User: My target is shikimate dehydrogenase (NADP(+)) from Methanosarcinaceae, possibly one domain of it: MPNINSVTKSSVSKYGVFGYPVSQSLSPVMQNSAFSKAGLPAVYQAFEVKPEELESSILKAQADGFMGLNLTIPHKEAVLKFDFLNPDSFSKMAGAVNTLRFSNGFIEGFNTDAGGAMLALEYEEIHPAGKKILVIGAGGASRSLSFLFSKIASELKIINRTAERAEKLAADIFSHLPEDLQNKKISGGGFADILNDISNADIILQTTELGMGVYESFSVFDQIPNFCSGEERAVLLKKYLTSDKVVFDIVYHPKETKFLKESRAAGAKTINGMMMLVFQGALAFEIWTGQKSDISVMRQAVLEALDNNQSITTNR

My starting design is a 66-residue minibinder: MSLKEKAVEVFKKRGVNVDPDDIVRVMLKPLEPGYNAVVVKLKDRYASVKITDEEYEELKRLKEEE

Backbone model:
Amino acid sequence: MPNINSVTKSSVSKYGVFGYPVSQSLSPVMQNSAFSKAGLPAVYQAFEVKPEELESSILKAQADGFMGLNLTIPHKEAVLKFDFLNPDSFSKMAGAVNTLRFSNGFIEGFNTDAGGAMLALEYEEIHPAGKKILVIGAGGASRSLSFLFSKIASELKIINRTAERAEKLAADIFSHLPEDLQNKKISGGGFADILNDISNADIILQTTELGMGVYESFSVFDQIPNFCSGEERAVLLKKYLTSDKVVFDIVYHPKETKFLKESRAAGAKTINGMMMLVFQGALAFEIWTGQKSDISVMRQAVLEALDNNQSITTNR
Amino acid sequence: MSLKEKAVEVFKKRGVNVDPDDIVRVMLKPLEPGYNAVVVKLKDRYASVKITDEEYEELKRLKEEE
């Protein structure tokens, strides 16, 4: 008799996030709290997966009975190259996948980052329709956010340290817009005109790793050669990051990046990435389980994890 | 038995029914000993399952014969 018990005794559903690095992810604590609240026997873990291991690691996860995965840096774009992936229309057209669902021999791809960002803005009563949007960064998160917002913004500009990457991303997004949106102003560039770009924008989206981890002491302005610093910068930014601006940095750890601190001191409304993390996680949870998560439980789990980390680093 | 017919048999063993007439391509993914996969391109999507070392070697032989 085949050992059916090894299959049926593994009644805990397996989930995870693949990234390189990934050790600072709060998705495990957030998702595990949501599974526990829902009474679902599930576990969510973080796995460091190098770029060259991504294809085999996804197929191994399927073979090991995983029900779903999240993908983070640097995997969101690369996974679309694999000839086992079935991306939905949005993630295929955006060019980025952050969520995999394993079902009956199929590996399905989705993007919840863009929806998560939209829900985070709505949570703050910010309405991006018809607004001018500046996006900082040209990676996988920028790709999905820029694709979504390009459909509803009056104007969208992507800027990046390497201007060519922003220009290519803008062109790629424009090429996937439906015909009735082909008059949209979608452009890319470098940082050379950043103050003019900020002055033109209603909403500034920071999508890079600046302000987190090894880049914690940096904002976008620190990446610009000979940009002013200290009090001179503070005075300058008050002229541009005015109270009518919204600055949304998708970084959630730390709670306030250098860029957010500079923006808030200048007078802009600031939003960190915590609720985007929660909402993209809730959307993934729904994709996997078919039911809505408890948003307040997920939010509380993230807040507690952030507060504990700050307590540890301050070391009273 | 053809490559496509063997692939259908392998998928059926895992509870995945594929029509051999829908199979465009059969692809083998050797991951490590005891962890192999077969992927089939259907008309507009992909299906994949874990296979044994023995199934891998038979599918590989059939693929080389075509």

How does it sit?

Advisor: All structures and binding outcomes here are computed, not measured. The binder lays three strands against the target. Its Lys29, Leu31, Glu32, Tyr35 and Lys50 meet a target helix running from Glu55 to Asp64. Its Met27, Val39 and Tyr46 cover the target loop from Asp83 to Asn86, while its Val16, Leu42, Arg45, Ala47 and Ser48 meet target Asn104 to Phe106.

User: Would ordering Pro30Arg + Tyr46Pro give me a better binder?

Advisor: No, a far worse one is predicted. Binder position 30 has no steady target contact either way. Pro46, in the third strand, still touches target Asp83 and Phe84 and keeps the backbone hydrogen bond to Asn86, so lost contacts don't explain the drop. Proline may strain that strand, but the swaps can't be separated.

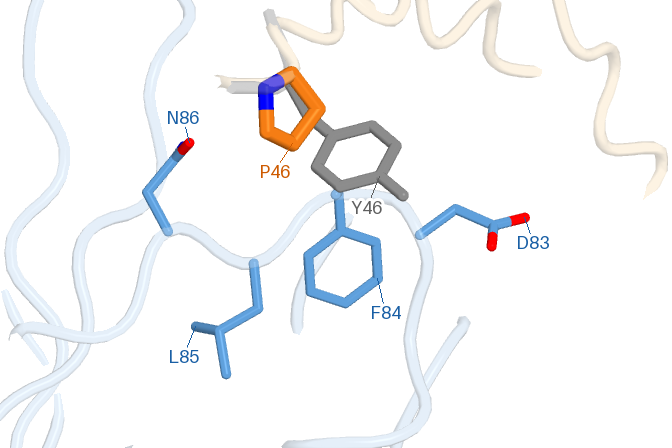
Tyr46Pro beside target Asp83 to Asn86, with the old side chain gray, the new one orange and target residues blue. Throughout, dashed lines are the polar contacts of just the one model drawn; the discussion ignores those that don't recur across predictions.

User: Is Val16Gln + Met27Asn something I'd regret ordering?

Advisor: Probably; predicted binding gets worse. In a binder loop, Val16 touches target Asn104 and Gly105, whereas Gln16 reaches only Asn104. On the first strand, Asn27 trades methionine's packing against target Asp83 for a hydrogen bond. That bond may not repay the lost nonpolar contact, since water competes for polar groups.

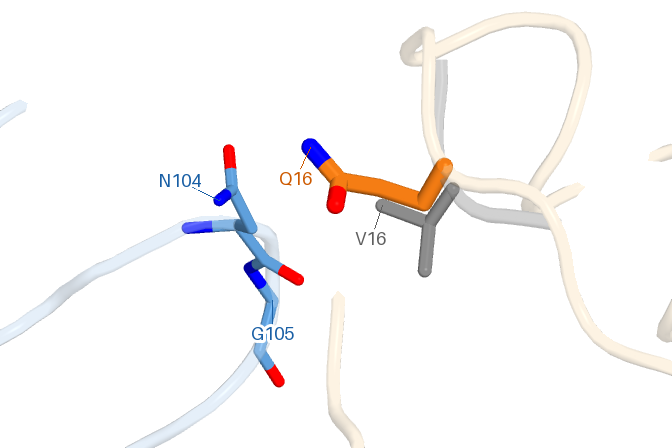
Val16Gln beside target Asn104 and Gly105.

User: Does Val39Ala + Lys50Ile make the association less stable?

Advisor: Yes, much less stable in the prediction. Val39, on the binder's second strand, rests on target Phe84, and the shorter alanine loses that contact. Ile50 adds target Leu59 to its contact with Ala63, but binder Lys29 loses Leu59. Uncovering the phenylalanine is a plausible cost, though either swap could contribute.

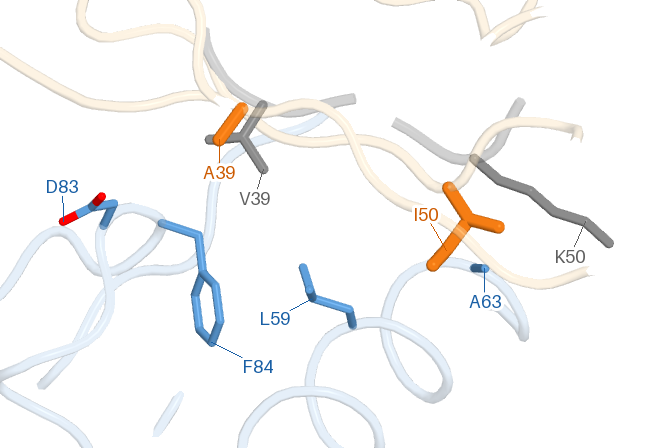
Lys50Ile and Val39Ala with target Leu59, Ala63, Asp83 and Phe84.

User: Would the Tyr35His + Tyr46His variant bind better or worse than the current lead?

Advisor: Worse, by the prediction. Binder Tyr35 lies across target Lys60 and Ala63 and hydrogen-bonds to Asp64; histidine retains only Lys60. Binder Glu32 also loses its salt bridge to Lys60. His46 keeps tyrosine's contacts and adds a hydrogen bond to the target Asp83 backbone, so the thinner coverage of the helix looks the likelier cause.

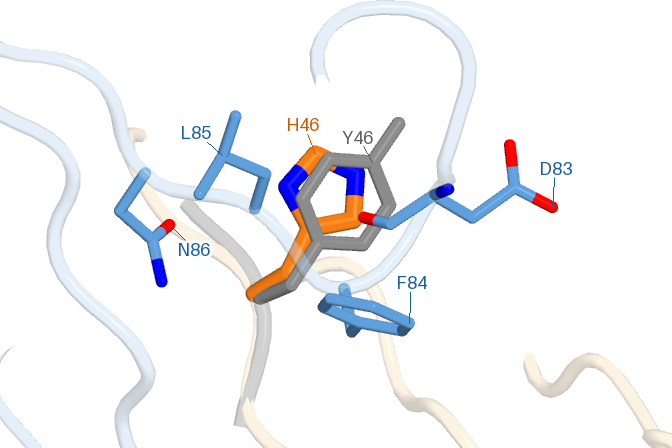
Tyr46His beside target Asp83, Phe84, Leu85 and Asn86.

User: Would ordering Lys13Ala + Leu31Ile get me a better binder?

Advisor: Yes, a better one is predicted, and this variant becomes the current lead. Binder Ile31 keeps leucine's contacts with target Ser56 and Leu59 and adds Lys60. Isoleucine's branched side chain also suits a strand. Position 13 makes no steady target contact, but alanine could help the binder's own helix, so neither swap gets sole credit.

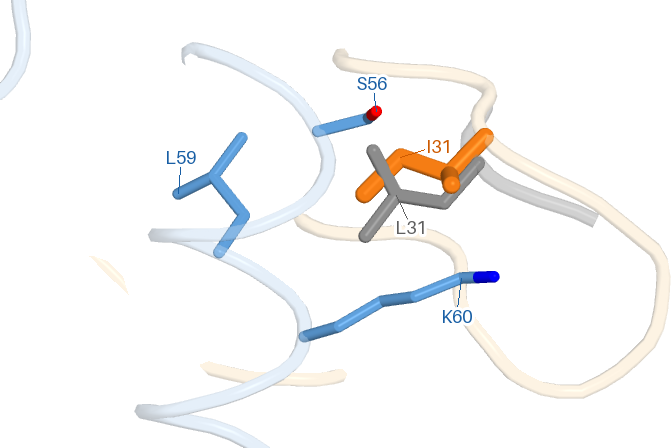
Leu31Ile beside target Ser56, Leu59 and Lys60.

User: Would I regret ordering Glu32Gln + Ala47Gly?

Advisor: Probably; binding is expected to weaken. Neutral Gln32 gives up the salt bridge and only grazes target Lys60. Gly47 lacks the methyl group that rested on target Phe106, and may loosen the binder's third strand too. Either loss could matter.

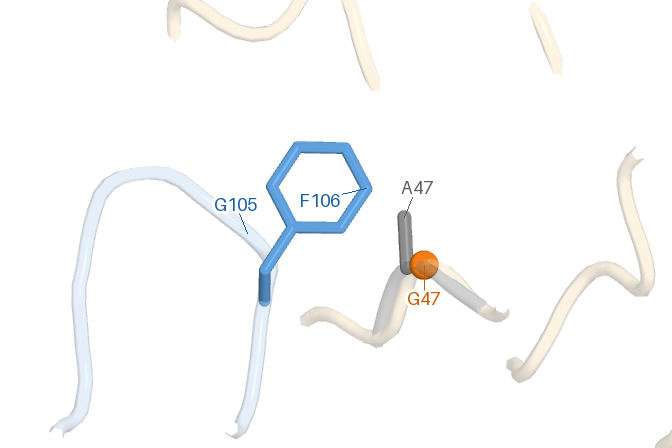
Ala47Gly beside target Gly105 and Phe106.

User: Does Pro30Phe + Asn36Ala destabilize the association?

Advisor: No, the modelled association becomes more stable, and both swaps join Ala13 and Ile31 in the current lead. Neither position steadily touches the target before or after, so contacts don't explain the gain. They sit in the binder's first and second strands, and the new residues may help that sheet hold its shape.

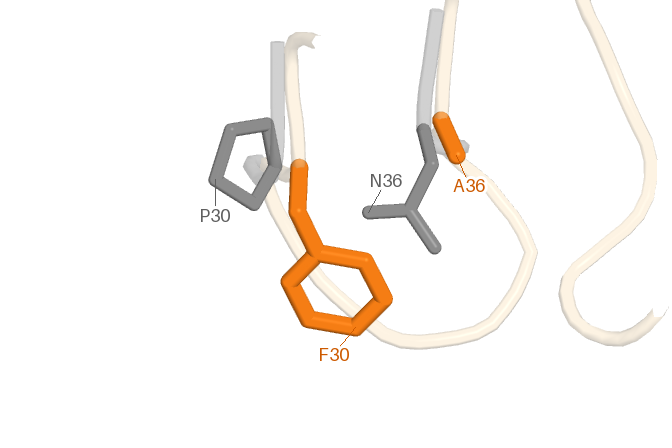
Pro30Phe and Asn36Ala, with no target residue close enough to be drawn.

User: Would Tyr35Phe + Arg45Phe bind better or worse than the current lead?

Advisor: Far worse, as computed. Binder Phe35 lacks the hydroxyl that bonds to target Asp64, but still covers Lys60 and Ala63 and gains Leu59. Phe45 keeps arginine's contact with target Phe106 and adds Asn86, while replacing a flexible, charged loop residue with a stiff, nonpolar ring. This pair alone can't show which swap is costly.

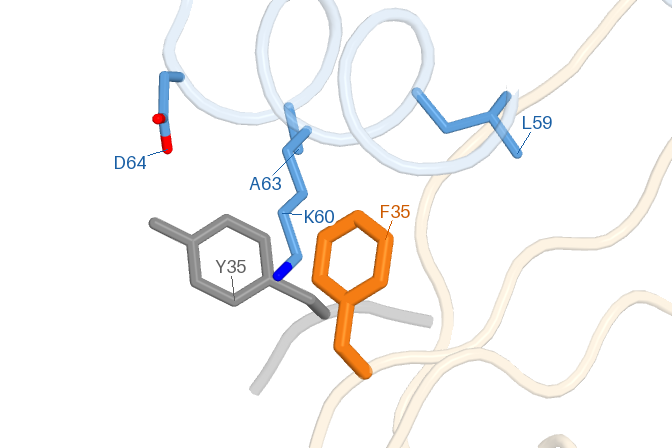
Tyr35Phe with target Leu59, Lys60, Ala63 and Asp64.

User: Would Glu32Ala + Val39Phe give me a better binder than I have now?

Advisor: No, the prediction is far worse, with no reliable placement of the binder, so new contacts can't be read. Alanine cannot form Glu32's salt bridge to target Lys60, and phenylalanine may be too bulky for the space Val39 fills against target Phe84.

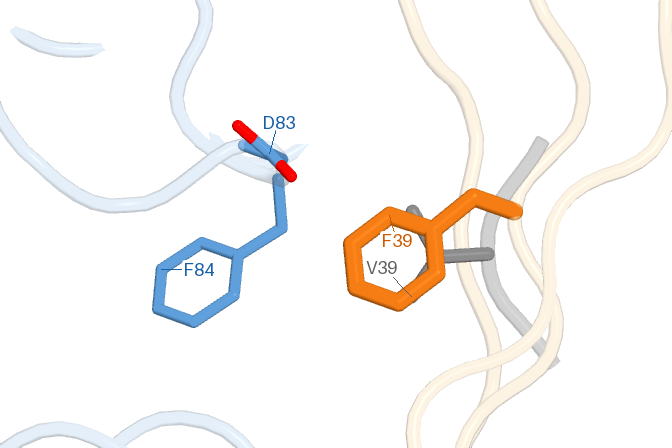
Val39Phe with target Asp83 and Phe84.

User: Is Lys29Glu + Glu32Lys an order I'd regret?

Advisor: Probably; predicted binding falls sharply. Binder Lys29 forms salt bridges with target Glu55 and Asp83, and glutamate puts a negative charge near both. Lys32 loses the bridge to target Lys60 and merely brushes Ser56. The binder's net charge is unchanged, but each charge now appears to be in the wrong place.

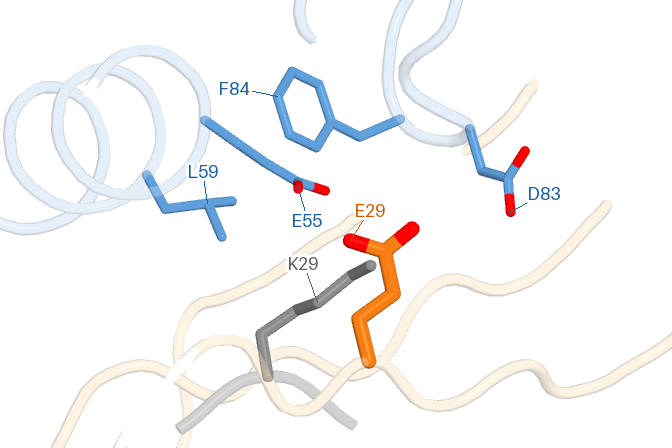
Lys29Glu with target Glu55, Leu59, Asp83 and Phe84.

User: Does Arg45Pro + Tyr46Ile make the association less stable?

Advisor: Yes, far less stable by the prediction, and the binder finds no convincing position. In the current lead, Arg45 lies against target Phe106 and Tyr46 against Asp83 and Phe84. Proline may distort the loop entering the third strand, and isoleucine lacks tyrosine's flat ring, but both explanations are guesses.

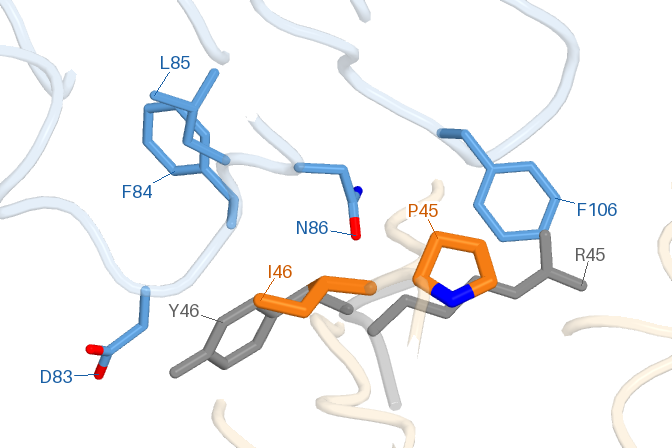
Tyr46Ile and Arg45Pro with target Asp83 to Asn86 and Phe106.

User: Would Glu32Gln + Tyr35Leu bind better or worse?

Advisor: It is predicted to bind much worse than the current lead. Binder Gln32 makes no steady target contact, and Leu35 touches only target Lys60, giving up Ala63 and Asp64. Binder Ile31 loses Lys60 as well. Removing both the charge pair and the broad ring seems to loosen the hold on the helix.

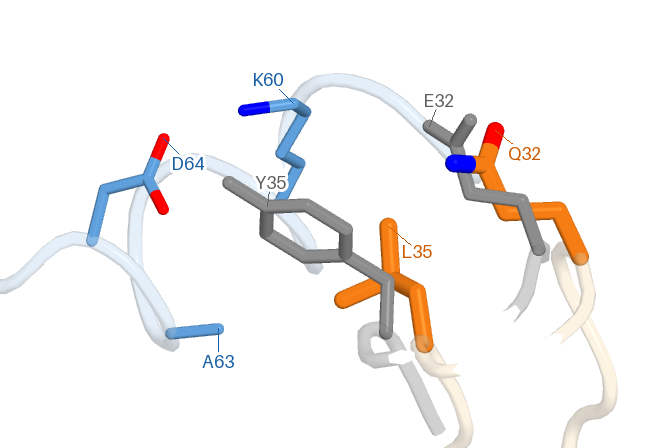
Tyr35Leu and Glu32Gln with target Lys60, Ala63 and Asp64.

User: Would ordering Ser48Phe + Lys50Arg improve my binder?

Advisor: No, a far worse binder is expected. Ser48, in the third strand, hydrogen-bonds to target Gln62 through both side chain and backbone. Phenylalanine replaces those bonds with packing on Leu59 and Gln62, though the backbone bond to Gly105 survives. Arg50 touches target Ala63 just as lysine does, making position 48 the stronger suspect.

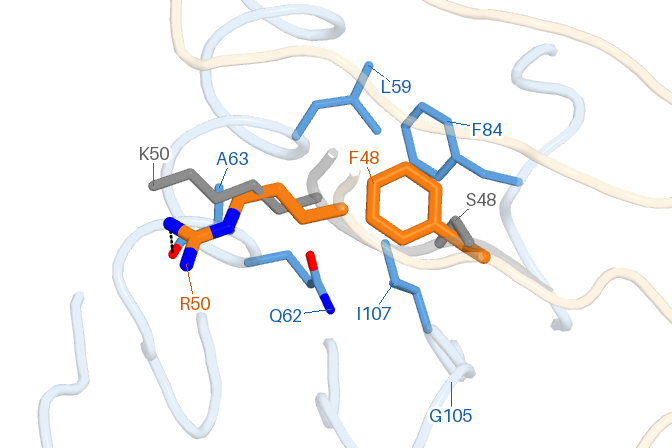
Ser48Phe and Lys50Arg with target Leu59, Gln62, Ala63 and Gly105.

User: Would I regret Val16Phe + Glu32Arg?

Advisor: Probably; modelled binding gets much worse. Binder Phe16 touches the same target residues as valine, Asn104 and Gly105. Arg32 exchanges the salt bridge to target Lys60 for a hydrogen bond to Ser56, and neighboring contacts shift along the helix. A positive charge may suit this spot poorly, though the larger ring could also contribute.

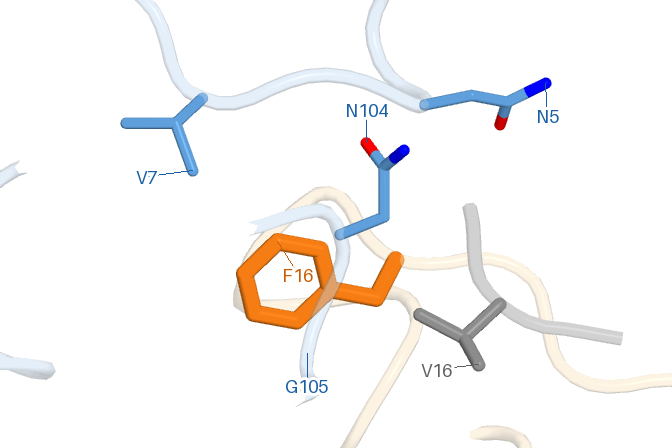
Val16Phe with target Asn5, Val7, Asn104 and Gly105.

User: Does Ile31Ser + Val39Asn destabilize the complex?

Advisor: Yes, it is predicted to be far less stable, with no dependable binding geometry. Binder Ile31 covers target Ser56, Leu59 and Lys60, and Val39 meets Phe84. Polar replacements probably match the leucine and phenylalanine poorly, and may weaken the binder's sheet too.

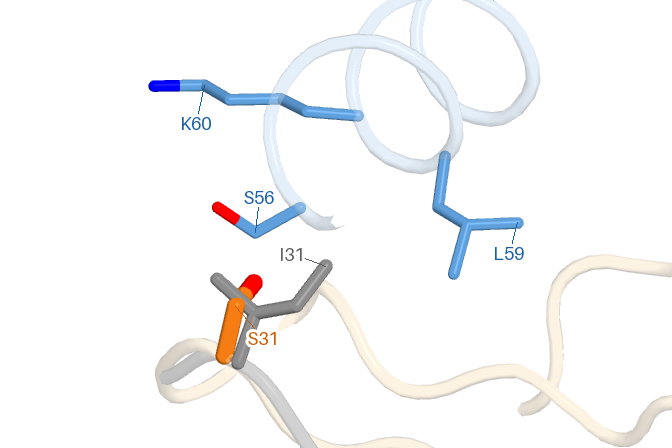
Ile31Ser with target Ser56, Leu59 and Lys60.

User: Would the Val16Asn + Ala47Phe variant bind better or worse?

Advisor: Far worse than the current lead, according to the prediction. Binder Asn16 hardly reaches target Asn104 and loses Gly105. Phe47 touches Gly105 as well as Phe106, but binder Ile31 loses target Lys60. The ring may crowd a spot that fits alanine, or the weakened loop contact may be responsible.

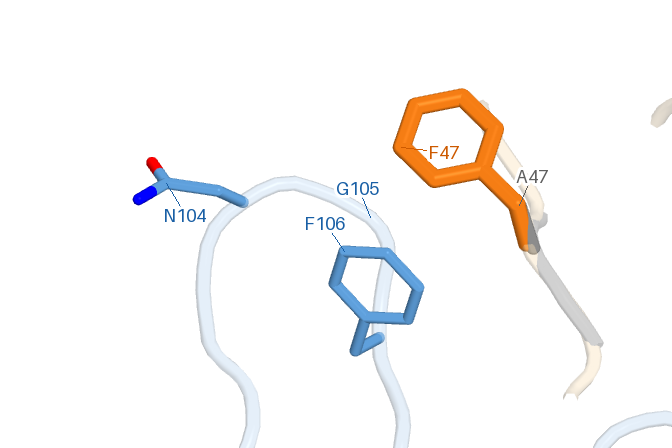
Ala47Phe with target Asn104, Gly105 and Phe106.

User: Would ordering Val16Ile + Tyr35Phe give me a better binder?

Advisor: No, an equivalent one is predicted, so the current lead stays. Binder Ile16 retains target Asn104 but not Gly105. Phe35 again loses Asp64 while covering Leu59, Lys60 and Ala63. The ring therefore seems to matter more than the hydroxyl. That also points to Arg45Phe in the earlier pairing with Tyr35Phe, unless Ile16 is compensating here.

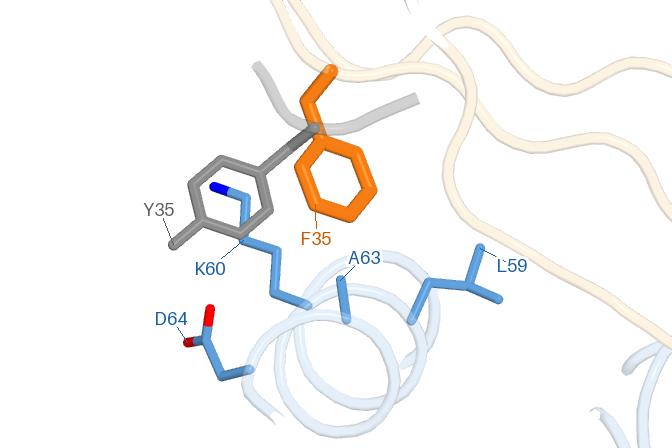
Tyr35Phe beside target Leu59, Lys60, Ala63 and Asp64.

User: Which design comes out best overall?

Advisor: The one carrying Lys13Ala + Pro30Phe + Leu31Ile + Asn36Ala. It is predicted to bind far better than the start, with a confidently modelled interface, although only Ile31 among those swaps steadily touches the target.

Its sequence is: MSLKEKAVEVFKARGVNVDPDDIVRVMLKFIEPGYAAVVVKLKDRYASVKITDEEYEELKRLKEEE

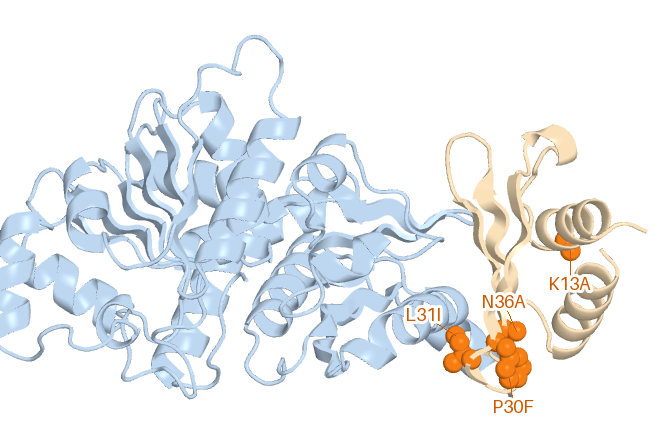
The whole final complex, with the target pale blue, the binder pale orange and side chains that differ from the start as orange spheres.

User: So what does this target want from a binder?

Advisor: Because the swaps come in pairs, single-position preferences are inferences. Along the target helix, the predictions favor a positive residue at binder position 29 between Glu55 and Asp83, and a negative one at 32 facing Lys60. They also favor a branched nonpolar residue at 31 over Leu59, and tyrosine or phenylalanine at 35 across Lys60 and Ala63.

At target Asp83 and Phe84, they favor keeping binder Met27, Val39 and Tyr46. Around target Asn104 to Phe106, they favor valine or isoleucine at 16, arginine at 45 and alanine at 47, with a small hydrogen-bonding serine at 48 for target Gln62. Binder positions that don't touch the target, such as 13, 30 and 36, are also worth varying.

The predictions weigh against removing or reversing the paired charges, putting polar residues at 16, 31 or 39, placing proline at 45 or 46, and adding bulky rings at 39, 45, 47 or 48.